# Mutating a nanobody against a Flavobacterium T9SS type A sorting domain-containing protein

The target was a T9SS type A sorting domain-containing protein from Flavobacterium, possibly a single domain of it.

Target sequence: MSFDVQVAIALSPNPSNGELIKINSNLELDVIELYAVNGQLVQKIEQPTRVGEVYELKNLEKGFYLAKITTGAQSVIKKIIVQ

Starting nanobody, numbered sequentially along the chain: QVQLQESGGGLVQAGGSLRLSCAASGTTSRIIYMGWYRQAPGKQREWVAGIMPSGITFYADFVKGRFTISRDNAKNTVFLQMNSLKPEDTAVYYCNRDAEDDFGKPAPWGKGTQVTVSS

Predicted starting complex, target first:
Amino acid sequence: MSFDVQVAIALSPNPSNGELIKINSNLELDVIELYAVNGQLVQKIEQPTRVGEVYELKNLEKGFYLAKITTGAQSVIKKIIVQ
Amino acid sequence: QVQLQESGGGLVQAGGSLRLSCAASGTTSRIIYMGWYRQAPGKQREWVAGIMPSGITFYADFVKGRFTISRDNAKNTVFLQMNSLKPEDTAVYYCNRDAEDDFGKPAPWGKGTQVTVSS
């Protein structure tokens, strides 16, 4: 059975008002990169801090973001909607 | 309703190449992200590559430079050029998209296109 990183990382709430978005995962995440719809990298969080199984994204402006989340040799793309 | 149609799959020997296409049809708003995904038997669907209107591209680490995503902005069509194919690339490949007027809503999956890489 192969491991599926896409299923092991979940974001809530999504859509969000941007104050706090929780990334739920028991994986050790190495990098979180947030890209705006125009492709601009708007945040890069290296070695993000986990409390329990939760990583936190805070104070995002309204918009659509792609989060590229890297763990070990794998990466996933998650969509984030702030409205 | 937007419908996505994948094409270009087939049977190929290891080391070979295939070019997949993803066409959107029906009433659409501006597409702001297109992605390729794949699902092998008994496995969960996994992300492969993505592209934004700006032309910026994203790739899963397992791609290792072997695949290239591109798009025709005028036609809402996305391509996946797959080179140096390996047996572990065998899967049904799907595309999916996000658009301005359905932001945050799940888009339905298409039927996909089968890619089979023989050793």

All structures and binding outcomes described here were predicted by computation, not measured.

## Trial 1: Y33->F

The nanobody's Y33, in CDR1, rested against the target's L66. Replacing it with phenylalanine was predicted to be harmful, and the starting design remained the parent, the best design so far. The variant had no reliable binding pose. Only a hydroxyl had been removed, so that group may have mattered, although the contacts did not show how.

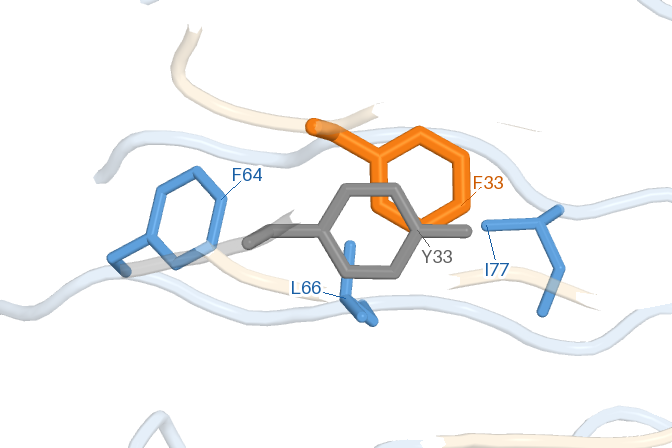
Y33->F beside target F64, L66 and I77, with the old side chain in gray, the new one in orange and target residues in blue. Only one of the repeated predictions is pictured each time, with dashes for its possible hydrogen bonds; the description keeps to bonds found in a majority of the models.

## Trial 2: I32->V/F58->Y

I32 in CDR1 touched the target's F64, while F58 in CDR2 lay against its Y35 and L66. The pair was expected to hurt and was dropped. No convincing complex emerged. A shorter side chain at 32 or a hydroxyl in the hydrophobic contact at 58 could have been responsible.

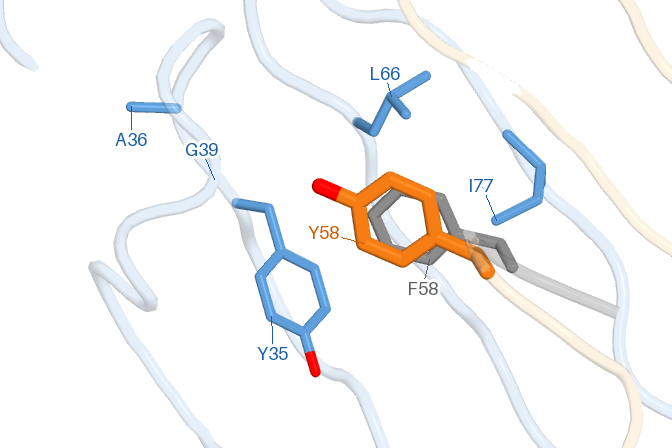
F58->Y with target Y35, L66 and I77.

## Trial 3: F58->R/F103->W

Two phenylalanines changed together: F58, on the target's Y35 and L66, and F103 in CDR3, on its F64 and I81. The predicted effect was negative, so the parent stayed. The pose became uncertain, perhaps because one nonpolar contact received a charge or because the other received a bulkier ring.

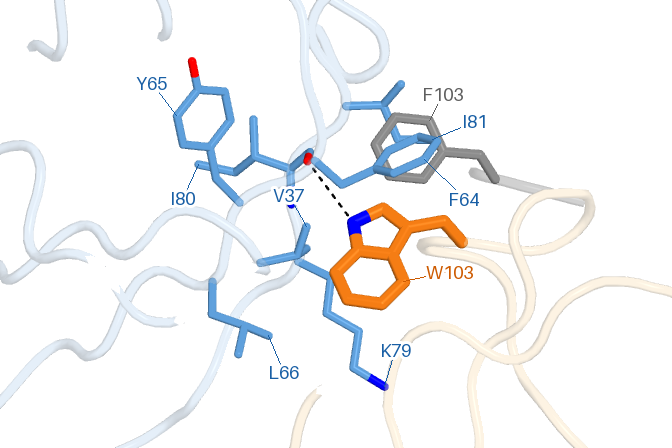
F103->W with target F64, K79 and I81.

## Trial 4: Y33->I

Isoleucine replaced the tyrosine that met the target's L66. This mutation was predicted to be harmful and was discarded. It gave no dependable pose. Together with the phenylalanine result, this suggested that hydrophobicity alone was insufficient at position 33.

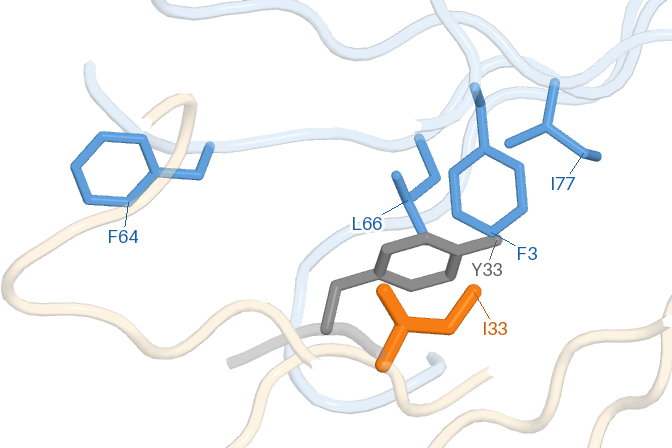
Y33->I with target F64, L66 and I77.

## Trial 5: F58->Y/D98->V

F58 contacted the target's Y35 and L66, and D98 in CDR3 formed a salt bridge with its K79. Changing both was expected to hurt, and neither mutation was kept. The variant could not be placed with confidence. Valine cannot pair with lysine's charge, a plausible cost, but F58->Y had also appeared in an earlier unfavorable pair.

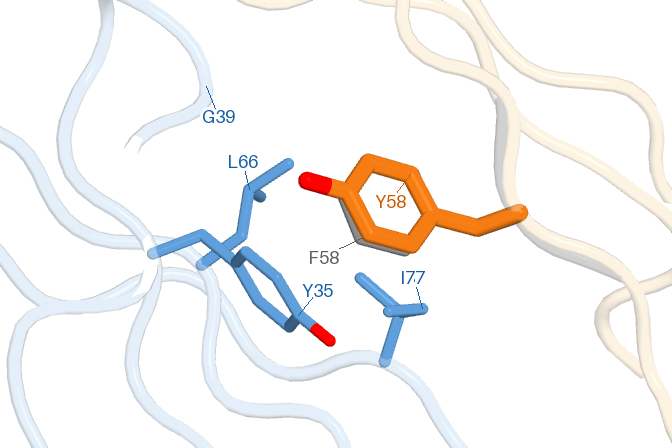
F58->Y, overlaid on the parent's pose, with target Y35, L66 and I77.

## Trial 6: Y33->W

Here Y33, the partner of the target's L66, became tryptophan. The change was predicted to be harmless but brought no advantage, so tyrosine stayed. W33 reached both L66 and I77, and the nanobody's D61 gained a salt bridge with target K68. Tryptophan and tyrosine both combine an aromatic ring with a hydrogen-bond donor, which may explain why either served.

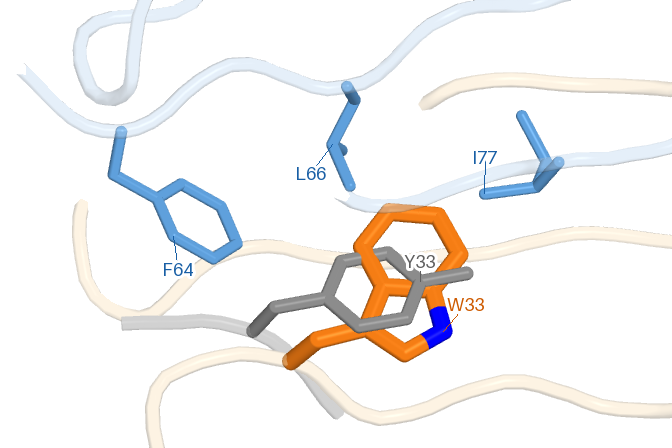
Y33->W with target F64, L66 and I77.

## Trial 7: I56->R/F103->M

I56 in CDR2 touched the target's G39, and F103 covered its F64 and I81. The predicted effect was positive, and this variant became the parent. R56 lay along target Y35 and G39 and hydrogen-bonded to the G39 backbone. M103 retained only F64, while the nanobody's D61 gained a hydrogen bond to target S75. Arginine's reach and polar tip plausibly suited the loop around G39, though neither mutation was tested alone.

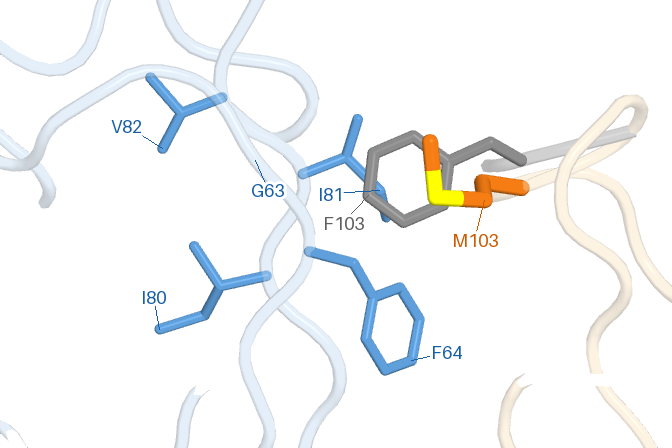
F103->M with target F64 and I81.

## Trial 8: M52->R

M52 in CDR2 nestled against the target's A36, V37 and L66. Arginine there was predicted to be very harmful and was rejected. No credible pose remained. All three partners were nonpolar, so the likely problem was burying a charge with nothing to balance it.

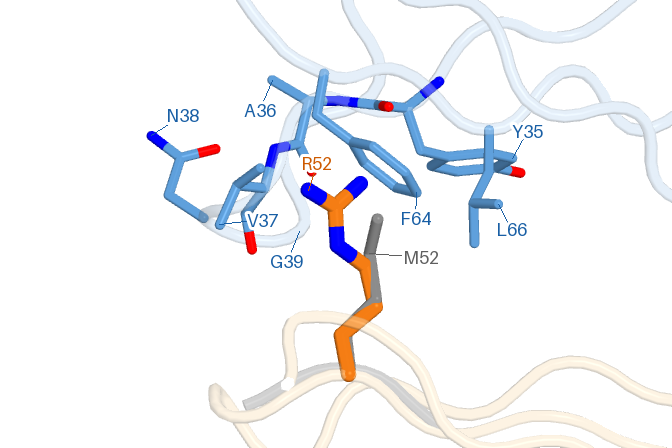
M52->R, overlaid on the parent's pose, with target A36, V37 and L66.

## Trial 9: S54->Y

S54 in CDR2 touched the target's N38 and hydrogen-bonded to its backbone. With tyrosine, the predicted effect was neutral, and the parent was unchanged. Y54 still contacted N38 but lacked the hydrogen bond. Packing by the larger ring may have made up for that loss.

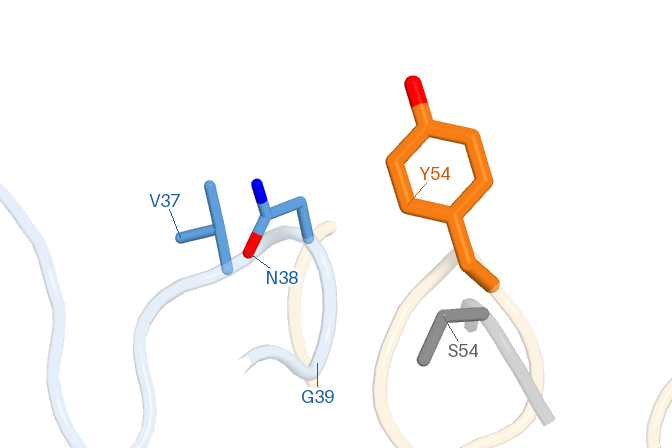
S54->Y with target V37, N38 and G39.

## Trial 10: D98->E

D98 lay against the target's F64 and K79, forming a salt bridge with the latter. Lengthening it to glutamate was expected to help, and the mutation was carried forward. E98 had the same partners, so the contacts alone did not explain the gain. The extra methylene may have let the charges meet with less strain.

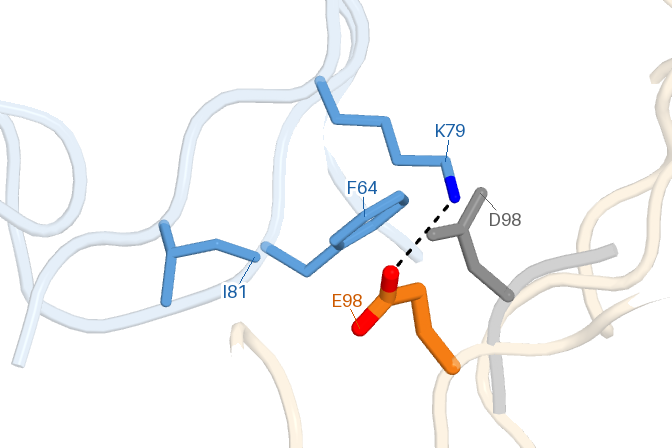
D98->E with target F64, K79 and I81.

## Trial 11: P53->A/F58->A

In CDR2, P53 only grazed the target's V37, whereas F58 spanned its Y35, L66 and I77. The predicted effect of two alanines was strongly negative, and both were discarded. The complex lost any well-defined pose. Removing the ring probably left a gap, but losing proline could also have loosened the loop.

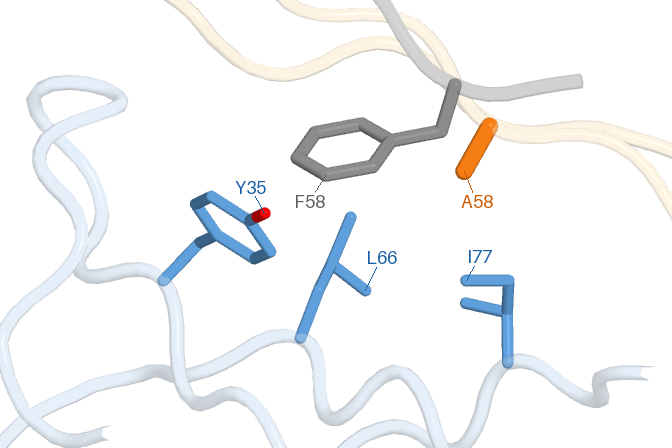
F58->A with target Y35, L66 and I77.

## Trial 12: F58->L/G104->D

F58 again started on the target's Y35, L66 and I77, while G104 in CDR3 brushed its I81. This pair was predicted to be helpful and gave the next parent. L58 touched only Y35, and D104 had no lasting target contact, but the backbone of the nanobody's Y59 gained a hydrogen bond to target K68. A slight repositioning or a change in CDR3 flexibility might have accounted for the benefit.

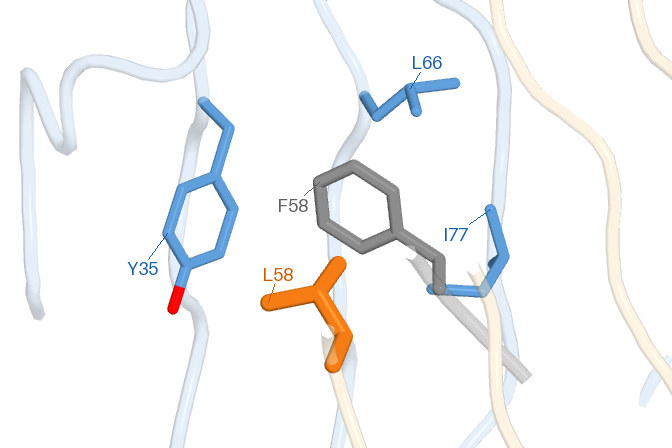
F58->L with target Y35, L66 and I77.

## Trial 13: Y33->R/D104->E

Y33 now sat on the target's L66 and I77, and D104 had no consistent partner. Mutating both was expected to hurt badly, so the parent was retained. No trustworthy pose was found. A charge against two aliphatic side chains seemed the likelier cause, although the mutations were not separated.

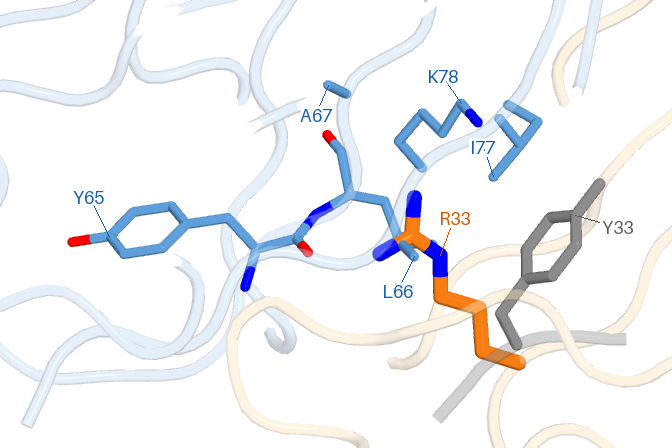
Y33->R, overlaid on the parent's pose, with target L66 and I77.

## Trial 14: M52->I/E100->R

M52 contacted the target's Y35, V37, G39 and L66, and E100 in CDR3 leaned on its F64. The combination was predicted to be harmless, without improving on the parent, and was not adopted. I52 kept only V37 and G39, R100 still met F64, and the backbone of the nanobody's M103 gained a hydrogen bond to target K79. Isoleucine's nonpolar character probably made it acceptable at 52, though opposing effects could have cancelled.

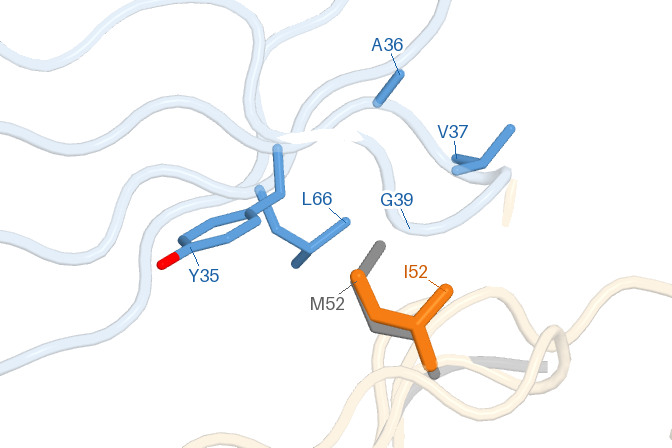
M52->I with target Y35, V37, G39 and L66.

## Trial 15: L58->F

L58, which touched the target's Y35, reverted to phenylalanine. This was expected to make little difference, and leucine stayed. F58 likewise contacted only Y35. The nanobody's Y59 lost its hydrogen bond to target K68, while E98 reached target L66 and the M103 backbone bonded to target K79. Either hydrophobic residue apparently sufficed, hinting that G104->D had contributed to the gain in trial 12.

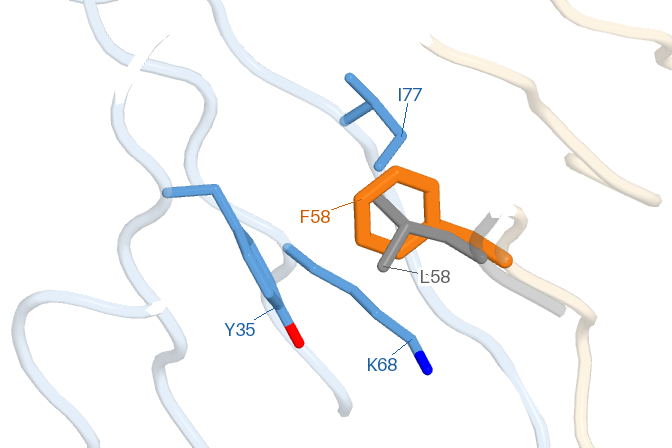
L58->F with target Y35, K68 and I77.

## Trial 16: Y33->G/S54->G

Y33 covered the target's L66 and I77, and S54 hydrogen-bonded to the backbone of its N38. Glycine at both positions was predicted to be very harmful, and the variant was set aside. G33 scarcely reached L66, and G54 merely skimmed V37 and N38. New contacts from the nanobody's E98 to target L66 and from M103 to target K79 apparently could not replace the missing ring and hydrogen bond.

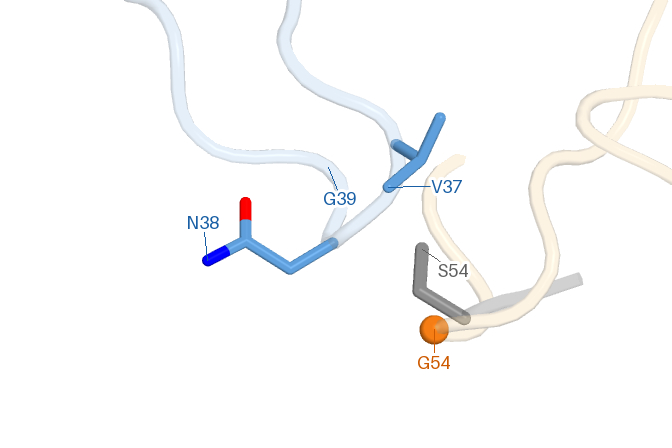
S54->G with target V37, N38 and G39.

## Trial 17: A99->V

A99 in CDR3 hydrogen-bonded through its backbone to the target's K79. For valine, the predicted effect was positive, and the variant became the parent. The bond persisted. The nanobody's framework Q44 gained contact with target S2 and E98 with target L66, while I32 lost contact with target K79. Valine favors an extended backbone and may have steadied this stretch of the loop.

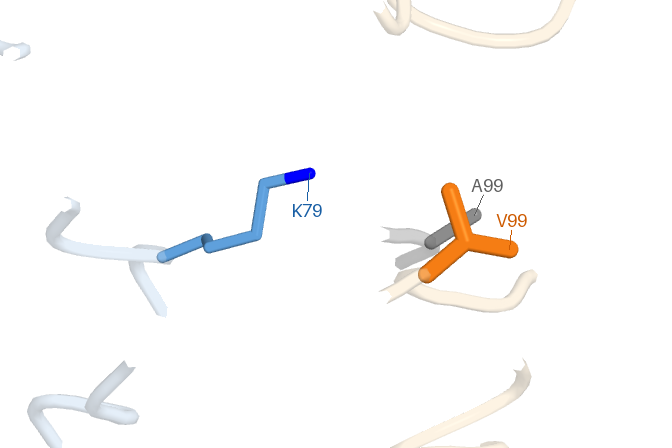
A99->V with target K79.

## Trial 18: I32->N/D102->Q

I32 now rested on the target's V37, and D102 in CDR3 lightly touched its F64, I81 and Q83. The pair was expected to hurt considerably and was not kept. N32 moved to F64, and Q102 hydrogen-bonded to Q83, but the nanobody's Q44, M52 and E98 lost contact with target S2, G39 and L66, respectively. A polar residue at 32 may have unsettled the fit, though Q102 could have shared the blame.

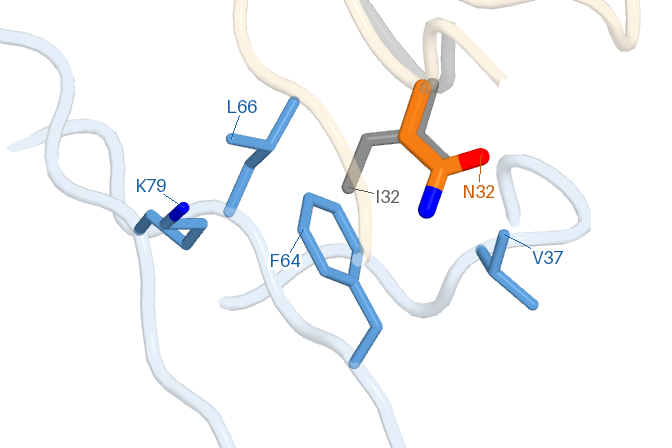
I32->N with target V37, F64 and L66.

## Trial 19: I32->V

I32, against the target's V37, was shortened by one carbon. The predicted effect was negative, and isoleucine stayed. V32 still touched V37, but the nanobody's E98 lost contact with target L66. Isoleucine probably filled the space more completely, which could also have contributed to the result of trial 2.

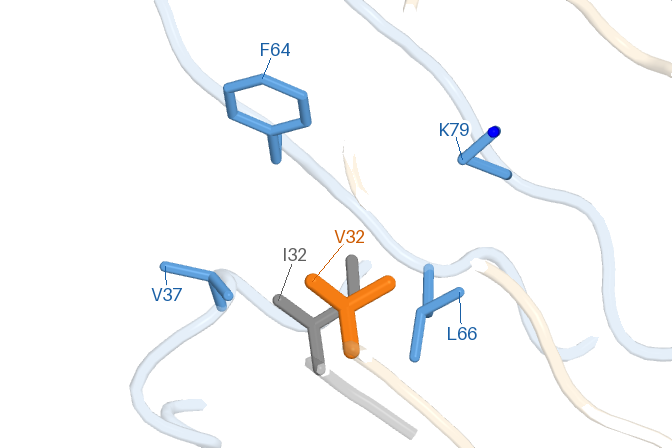
I32->V with target V37, F64 and L66.

## The final design

The best design came from trial 17 and carried I56->R/F58->L/D98->E/A99->V/F103->M/G104->D. Its interface was modelled with confidence, and it was predicted to bind far better than the starting nanobody.

Final sequence: QVQLQESGGGLVQAGGSLRLSCAASGTTSRIIYMGWYRQAPGKQREWVAGIMPSGRTLYADFVKGRFTISRDNAKNTVFLQMNSLKPEDTAVYYCNREVEDDMDKPAPWGKGTQVTVSS

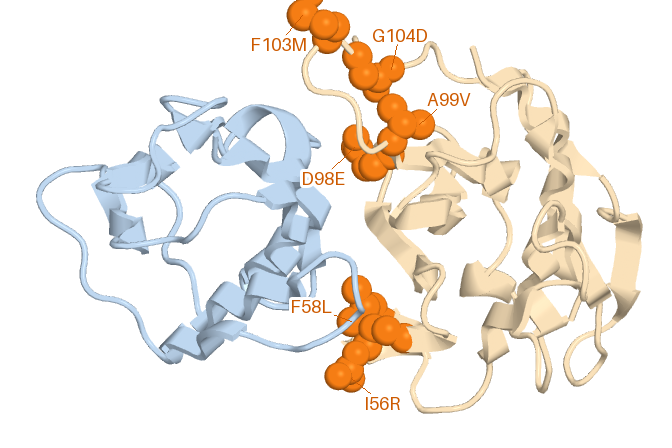
The whole final complex, with the target in pale blue, the nanobody in pale orange and side chains that differ from the start as orange spheres.

## What the predictions favored

The predictions favored nonpolar cover for the target's Y35, V37, L66 and I77. On the nanobody, that meant isoleucine at 32, tyrosine or tryptophan at 33, methionine or possibly isoleucine at 52, and leucine or phenylalanine at 58. Framework W47 also lay against target I77, and Q44 met the target's N-terminus, but neither was varied.

Polar contacts completed the interface. Glutamate was preferred to aspartate at 98, opposite target K79, which also hydrogen-bonded to the nanobody backbone at V99 and D101. Valine was preferred to alanine at 99. Serine or tyrosine at 54 suited target N38, and R56, introduced together with M103, bonded to the backbone of target G39.

The predictions argued against arginine at 52, valine at 32, and phenylalanine or isoleucine at 33. With less certainty, because the mutations came in pairs, they also disfavored charged or very small residues at 33 and 58, tyrosine at 58, asparagine at 32 and loss of the acid at 98.